Client: The target is the 3'-phosphoesterase domain-containing protein of bacterial DNA ligase D, with this sequence: MTTRADKLTTYRRKRDFTRTREPAGGGRSKSSKLAYVIQKHAASRLHYDLRLELDGVMKSWAVPKGPSLDPSVKRLAIHVEDHPIEYNRFEGTIPAGEYGGGTVMVWDYGTYTSANGEGDPEQALREGYRIGDFKFVLRGKRLRGSWVLVRTKGWGDRSRQGQWLLIKHRDDDADPDTDPVAEYLTSATSGRTMEEIAEGKPAKRPRKPRG

The starting design is a 64-residue minibinder: RLTQEEIEENKQAFVESQVAEFRKMIERARANGREATERAIRKFIRQFLEMYQDLSFWLEDHKQ

Predicted complex (target, then binder):
Amino acid sequence: MTTRADKLTTYRRKRDFTRTREPAGGGRSKSSKLAYVIQKHAASRLHYDLRLELDGVMKSWAVPKGPSLDPSVKRLAIHVEDHPIEYNRFEGTIPAGEYGGGTVMVWDYGTYTSANGEGDPEQALREGYRIGDFKFVLRGKRLRGSWVLVRTKGWGDRSRQGQWLLIKHRDDDADPDTDPVAEYLTSATSGRTMEEIAEGKPAKRPRKPRG
Amino acid sequence: RLTQEEIEENKQAFVESQVAEFRKMIERARANGREATERAIRKFIRQFLEMYQDLSFWLEDHKQ
Repeated sequence: MTTRADKLTTYRRKRDFTRTREPAGGGRSKSSKLAYVIQKHAASRLHYDLRLELDGVMKSWAVPKGPSLDPSVKRLAIHVEDHPIEYNRFEGTIPAGEYGGGTVMVWDYGTYTSANGEGDPEQALREGYRIGDFKFVLRGKRLRGSWVLVRTKGWGDRSRQGQWLLIKHRDDDADPDTDPVAEYLTSATSGRTMEEIAEGKPAKRPRKPRG
Repeated sequence: RLTQEEIEENKQAFVESQVAEFRKMIERARANGREATERAIRKFIRQFLEMYQDLSFWLEDHKQ
């Protein structure tokens, strides 16, 4: 059997591009900086999809409760399939009955880099992702500062891509008294609420997506 | 590759093991009169159980 390295195989297998407006992928990144996005997804259950660019795709986690600015809070982050970078701009509704059906909002976006201060940042990120100790600094419109995604030793099997924890590090951007998911209820790009996106209403402000 | 049932069983065993460890920590905190420590551990247990519930819902929602 011939094996091809196609990081988007699972993403494409789960979707019917004749029934969804989600991009199929295959474009090239035009930026030397690594992209970051969080998409708020009102599916069967509300969750926040955290995506971080690495090796030409968006490494992705579903965070059911969304990010916290409180360093004492650990948030479940469920590792899911890689997404194309073009998906970062997707805001709209996936039809009922399709995989991931529901409304998607671009909740935050920007760039990120390694929190490790020595050597090649991308190499540090690759190693952190591999070992499950993925330390990064966000430069988003809403979220900033130092964070970590830590893979749990859960079921002790081949689940190396299984369950992770999203944790805010203590720094100047930590804020135990602010709940960002309650504070920010509209799209970071279009200014629309989830309801307005679901209704197909036009953007309320000029859009400047990074990815 | 594990089945969905095996993945759920492994997660449940992990959760139960962590809860048992936290209960031991609570007992030690109580024995030493460390009320603030006990409160912190109880808060963490609740967060941990909420994560387990969220994971269970995620797996149920993505079986189909």

Where does it sit on the target?

Consultant: The structures are predicted, and every verdict on binding is computed from them rather than measured. The binder's second helix lies across a patch of target strands and loops. Binder M51 rests on target L76 and L165, binder L55 on target I78, W155 and Q163, and binder W58 on target H47, A62, I78 and V80.

Polar contacts flank this largely hydrophobic centre. Binder Q47 hydrogen-bonds to the backbone of target K74, while binder D54 and D61 form salt bridges with target K65 and R45, respectively. From the binder's first helix, K11 and F14 lean on W155 in a target loop.

Client: After F22L, how well does this binder bind?

Consultant: Probably better than before, by the prediction, so this mutant becomes the current lead. Position 22 is in the first helix, and neither side chain keeps a contact with the target. Elsewhere, binder F48 now meets target W155. The smaller leucine may let the helices settle differently, but any effect appears indirect.

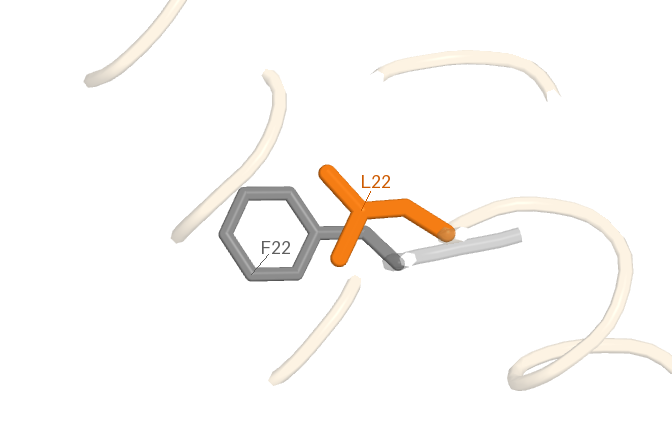
Close-up of F22L, with the old side chain gray and the new one orange; target residues, otherwise blue, are too distant to be drawn. The close-ups each come from a single predicted structure, whose polar contacts are dashed; the text follows the consensus of the predictions, so the two can differ.

Client: Relative to the current lead, is the Q47N mutant tighter or looser?

Consultant: Far looser in the prediction. In the lead, Q47 on the second helix only grazes target S72, V73 and K74, yet with asparagine the binder cannot be placed reliably. Asparagine keeps the amide but is one carbon shorter, which suggests that reaching this target loop matters.

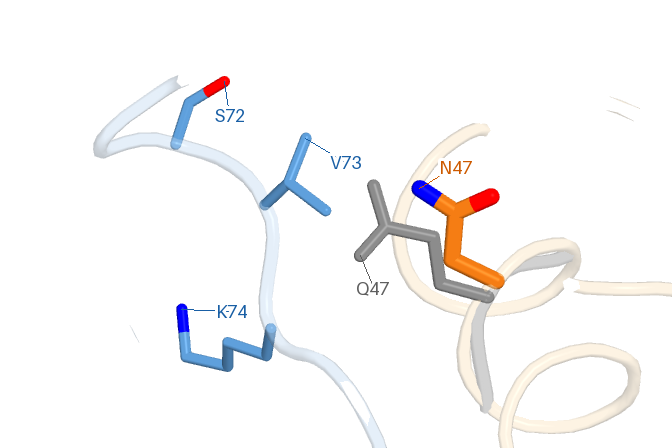
Q47N laid onto the earlier design's pose, beside target S72, V73 and K74.

Client: Following Q47Y and D61A together, how does the binder compare?

Consultant: It is predicted to bind far worse than the lead, and no trustworthy pose emerges. Tyrosine puts a bulky ring where glutamine brushes the target's S72 to K74 loop. Farther along the second helix, alanine cannot supply D61's hydrogen bond to target S44 or its salt bridge with target R45. Either change could hurt, and this mutant cannot separate them.

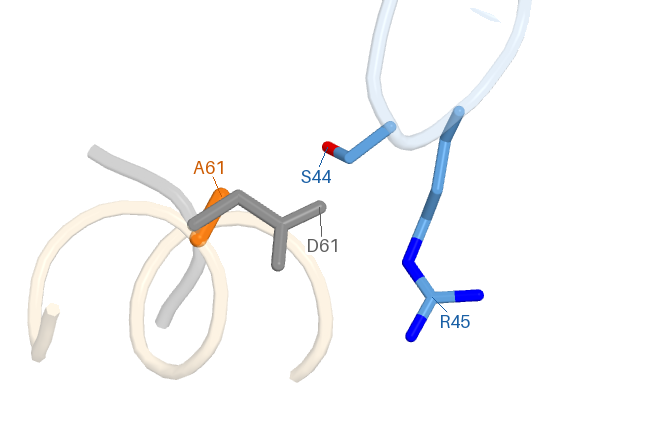
D61A laid onto the earlier design's pose, with target S44 and R45.

Client: How well does it bind after H62L?

Consultant: Much less well than before, according to the prediction. H62, near the end of the second helix, lies against target Y99, and the leucine mutant has no dependable placement. Leucine is hydrophobic but lacks histidine's flat, polar ring, which may suit a neighbouring tyrosine better. The lead keeps H62.

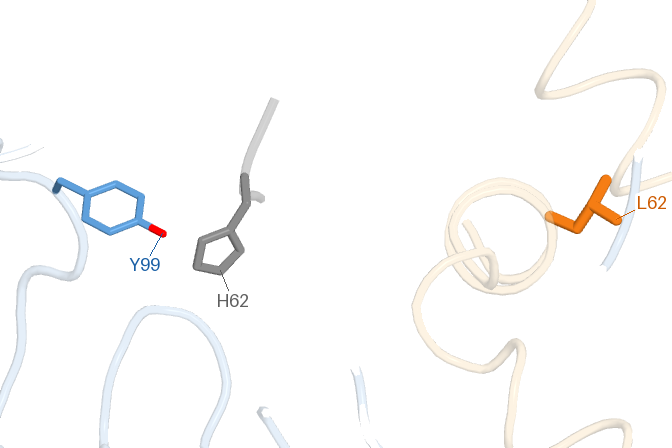
H62L laid onto the earlier design's pose, next to target Y99.

Client: Does I7E make it tighter or looser?

Consultant: Tighter, as modelled, and I7E joins F22L in the current lead. Neither residue at this first-helix position holds a target contact, and binder K11 loses its contact with target W155, so the interface doesn't explain the gain. Glutamate may simply suit a position away from the target better than an oily isoleucine.

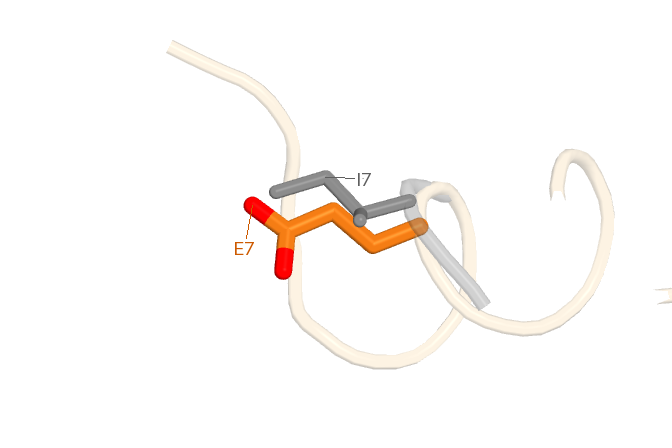
I7E, with the old binder laid onto the new pose and no target residue near enough to draw.

Client: How does Q47Y alone compare with the current lead?

Consultant: Its predicted binding is far worse. In this lead, Q47 hydrogen-bonds to the backbone of target S72 and K74, whereas the tyrosine mutant finds no convincing pose. The ring presumably cannot reproduce the amide's bonding geometry. Since Q47Y is so damaging alone, the earlier double mutant says little about D61A.

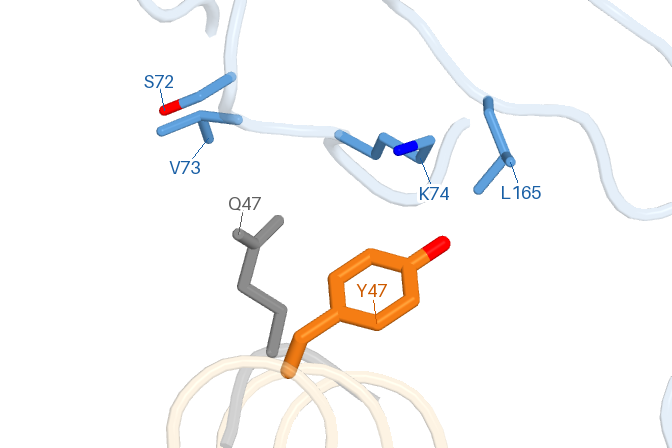
Close-up of Q47Y with target S72, V73, K74 and L165.

Client: After F44A, how well does it bind?

Consultant: Probably less well than before, the prediction says, so F44 stays. This second-helix phenylalanine just skims target K74, and alanine keeps no target contact. Binder K11 and V15 pick up contacts with target W155, evidently without compensating. The lost contact is so light that the ring may also be supporting the binder's own fold.

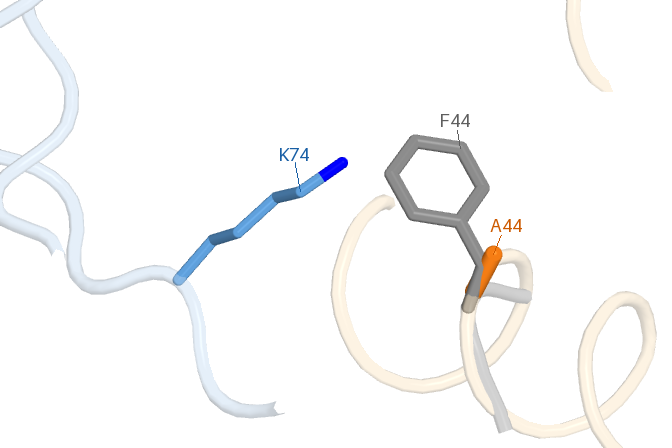
Close-up of F44A with target K74.

Client: Is the M51Q mutant a tighter or a looser binder?

Consultant: Much looser, as computed. M51 sits midway along the second helix's binding face, against target R75, L76, W155 and L165. With glutamine, the binder's position becomes uncertain. The two side chains are similar in length, so the likely problem is burying a polar amide against leucines that offer it no side-chain hydrogen bonds.

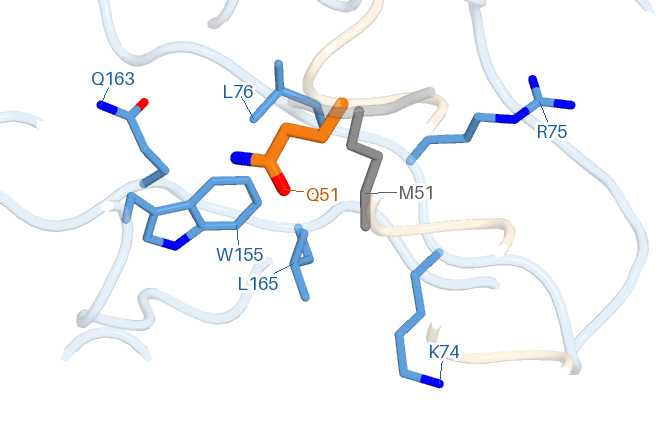
M51Q laid onto the earlier design's pose, among target K74, R75, L76, W155, Q163 and L165.

Client: Following N10Q and F57N, how does binding compare?

Consultant: It is predicted to be better, and both mutations enter the current lead. In the first helix, N10 has no lasting target contact, while the longer Q10 just reaches target D157. In the second, N57 lies against target R45 as F57 does, so that contact needs no aromatic ring. A polar side chain may sit comfortably beside arginine, but neither mutation can be credited alone.

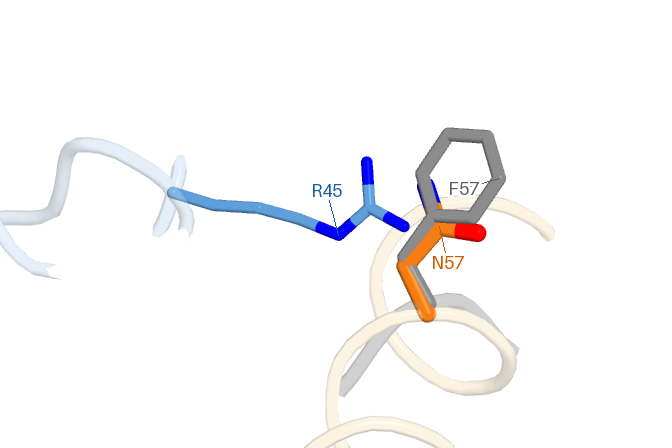
Close-up of F57N with target R45.

Client: How well does the binder do after M51L?

Consultant: It is expected to bind far less well than before, so methionine stays. Leucine retains methionine's contacts with target L76, W155 and L165 and adds target R75, while binder D54 gains packing against target K65. Binder K11 and Y52 lose contact with target R158, although that also relieves a like-charge pairing for K11. These mixed changes don't readily explain so large a drop.

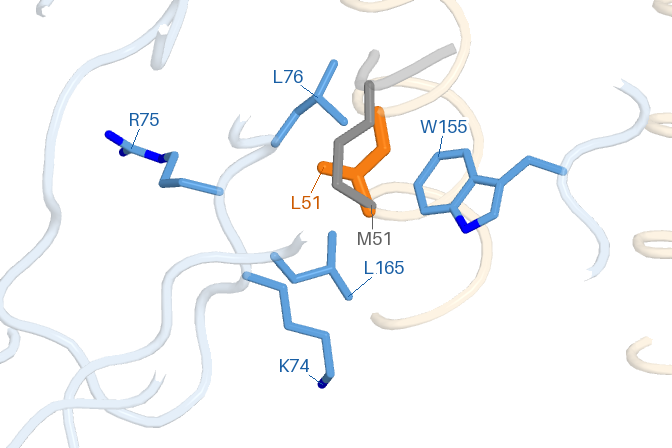
Close-up of M51L with target K74, R75, L76, W155 and L165.

Client: Is V19A tighter or looser than the current lead?

Consultant: Tighter in the prediction, and it is carried forward. Neither valine nor alanine at this first-helix position steadily touches the target, but the pose shifts. Binder Q10 gains a hydrogen bond to target Q163, and binder F14 moves from target W155 to Q163. Binder K11 leaves target R158, separating two positive charges. The smaller side chain may permit this reseating.

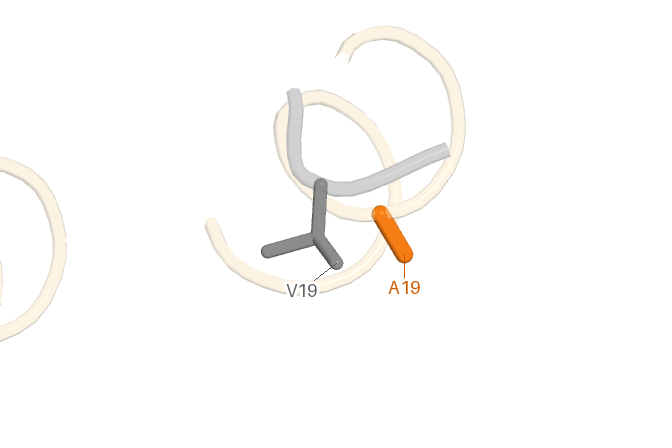
V19A, with the old binder laid onto the new pose and no target residue within drawing range.

Client: With V19A in place, how does M51L compare?

Consultant: It is predicted to bind comparably, and the lead is unchanged. Methionine now rests on target K74, L76 and L165. Leucine keeps these and adds target R75, while binder D54 and L55 gain contacts with target L76. The same mutation is thus costly in one background and neutral in another, perhaps because the shifted pose accommodates a branched side chain.

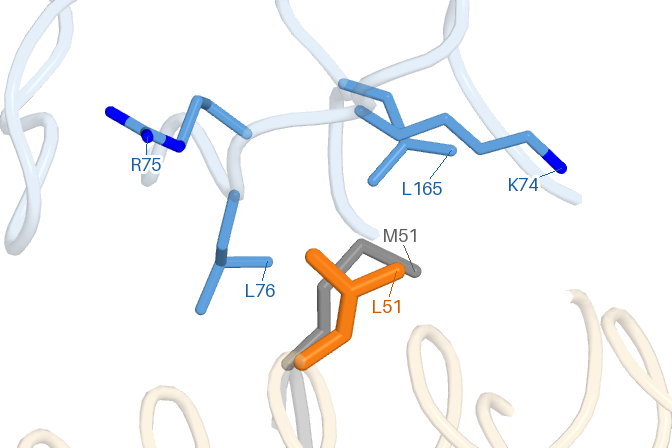
Close-up of M51L with target K74, R75, L76 and L165.

Client: After E16Q, how well does it bind?

Consultant: Probably about as well as before, by the prediction, so E16 remains. This first-helix glutamate has no stable target contact, whereas the neutral glutamine lies against target W155. An added contact need not bring a net benefit.

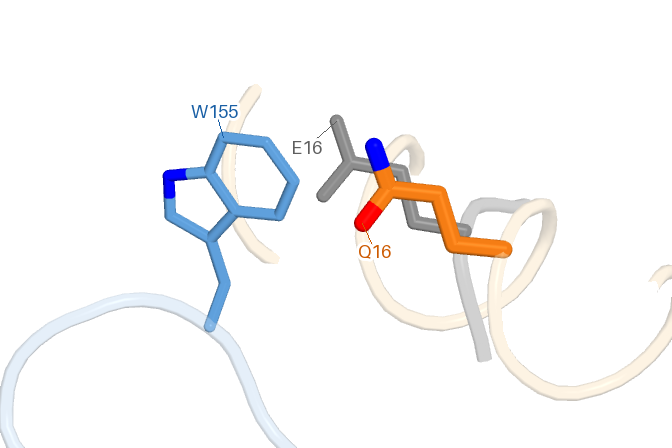
Close-up of E16Q with target W155.

Client: Is the R46A mutant tighter or looser?

Consultant: Neither; its predicted affinity roughly matches the lead's, and it is not adopted. Although position 46 adjoins Q47 in the second helix, neither arginine nor alanine engages the target, which probably explains the tolerance. Binder E50 gains a contact with target K65, to no evident advantage.

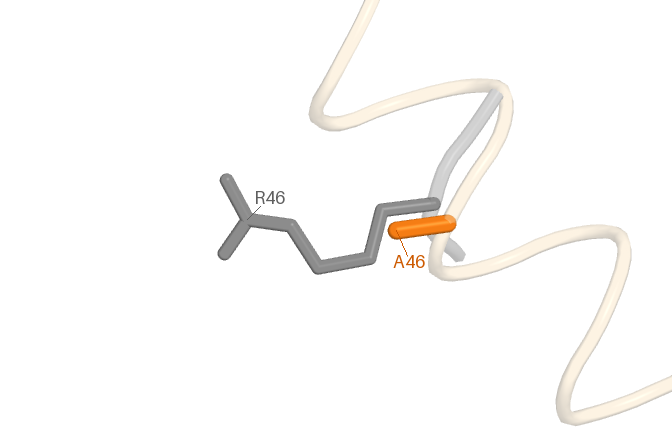
Close-up of R46A, with no target residue close enough to appear.

Client: Following L22F, which restores the starting residue, how does the binder compare?

Consultant: It binds comparably in the prediction, so the lead keeps leucine. Again neither residue holds a target contact, though binder W58 gains one with target V80. Leucine's earlier advantage apparently depends on the surrounding sequence.

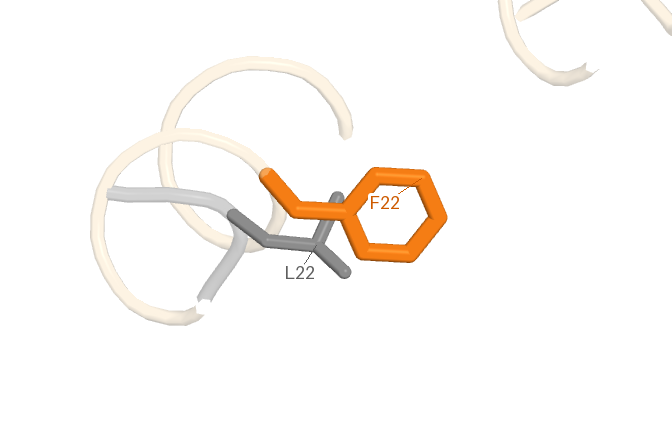
Close-up of L22F, with no target residue near enough to show.

Client: How well does it bind after M51R and N57V?

Consultant: Far less well than before, as modelled, and without a credible pose. Arginine brings a charge to where M51 meets target K74, L76 and L165, a largely oily spot with a positive neighbour. Valine replaces the asparagine against target R45 and is a poor helix former. M51Q makes the arginine a natural suspect, but the two mutations are not separated.

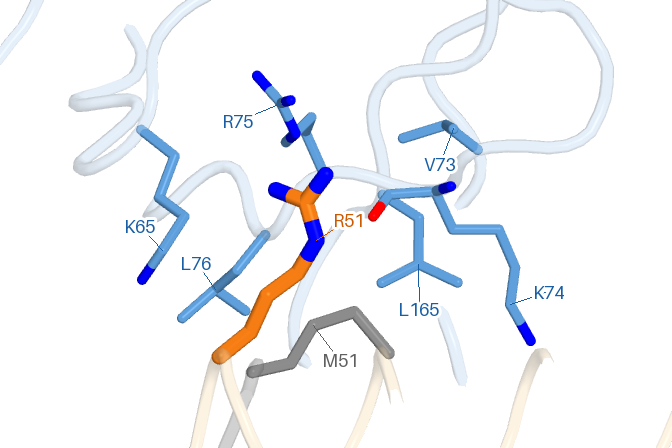
M51R laid onto the earlier design's pose, among target K65, V73, K74, R75, L76 and L165.

Client: Which design is best overall?

Consultant: The one carrying I7E, N10Q, V19A, F22L and F57N: RLTQEEEEEQKQAFVESQAAELRKMIERARANGREATERAIRKFIRQFLEMYQDLSNWLEDHKQ

It is predicted to bind far better than the starting design, and its interface is modelled with confidence.

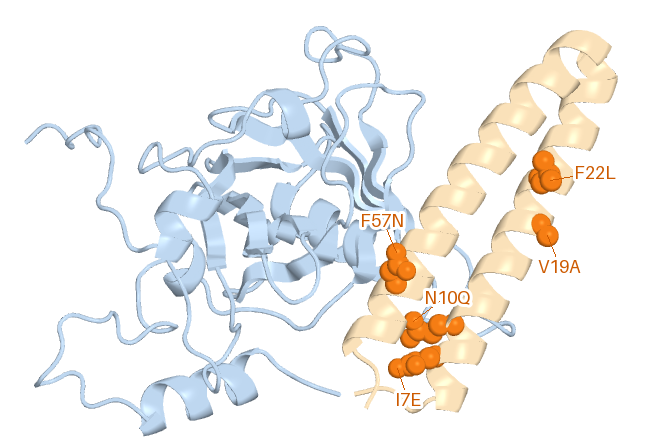
The whole final complex, with the target pale blue, the binder pale orange and side chains that differ from the start as orange spheres.

Client: What does this target want from a binder?

Consultant: The predictions favor a helix with a hydrophobic centre and polar flanks. Binder position 51 wants a nonpolar side chain against target K74, L76 and L165, with methionine more dependable than leucine. Position 47 favors glutamine, whose amide reaches the backbone of target S72 and K74.

In the final model, binder W58 covers target H47, A62 and I78, binder D54 and D61 pair with target K65 and R45, and binder K43 hydrogen-bonds to target S72. Binder Q10, F14 and L55 gather around target Q163, and binder A13 meets target G154 and W155. These roles rest on the structure, since no mutant isolates them. Binder position 57 can meet target R45 with a small polar residue.

The predictions disfavor a shorter or aromatic residue at binder position 47, a polar or probably a charged one at 51, and the mutations F44A and H62L, even though F44 and H62 are not among the final contacts. They also favor looking beyond the interface, where glutamate at binder position 7 and alanine at 19 help without any steady contact with the target.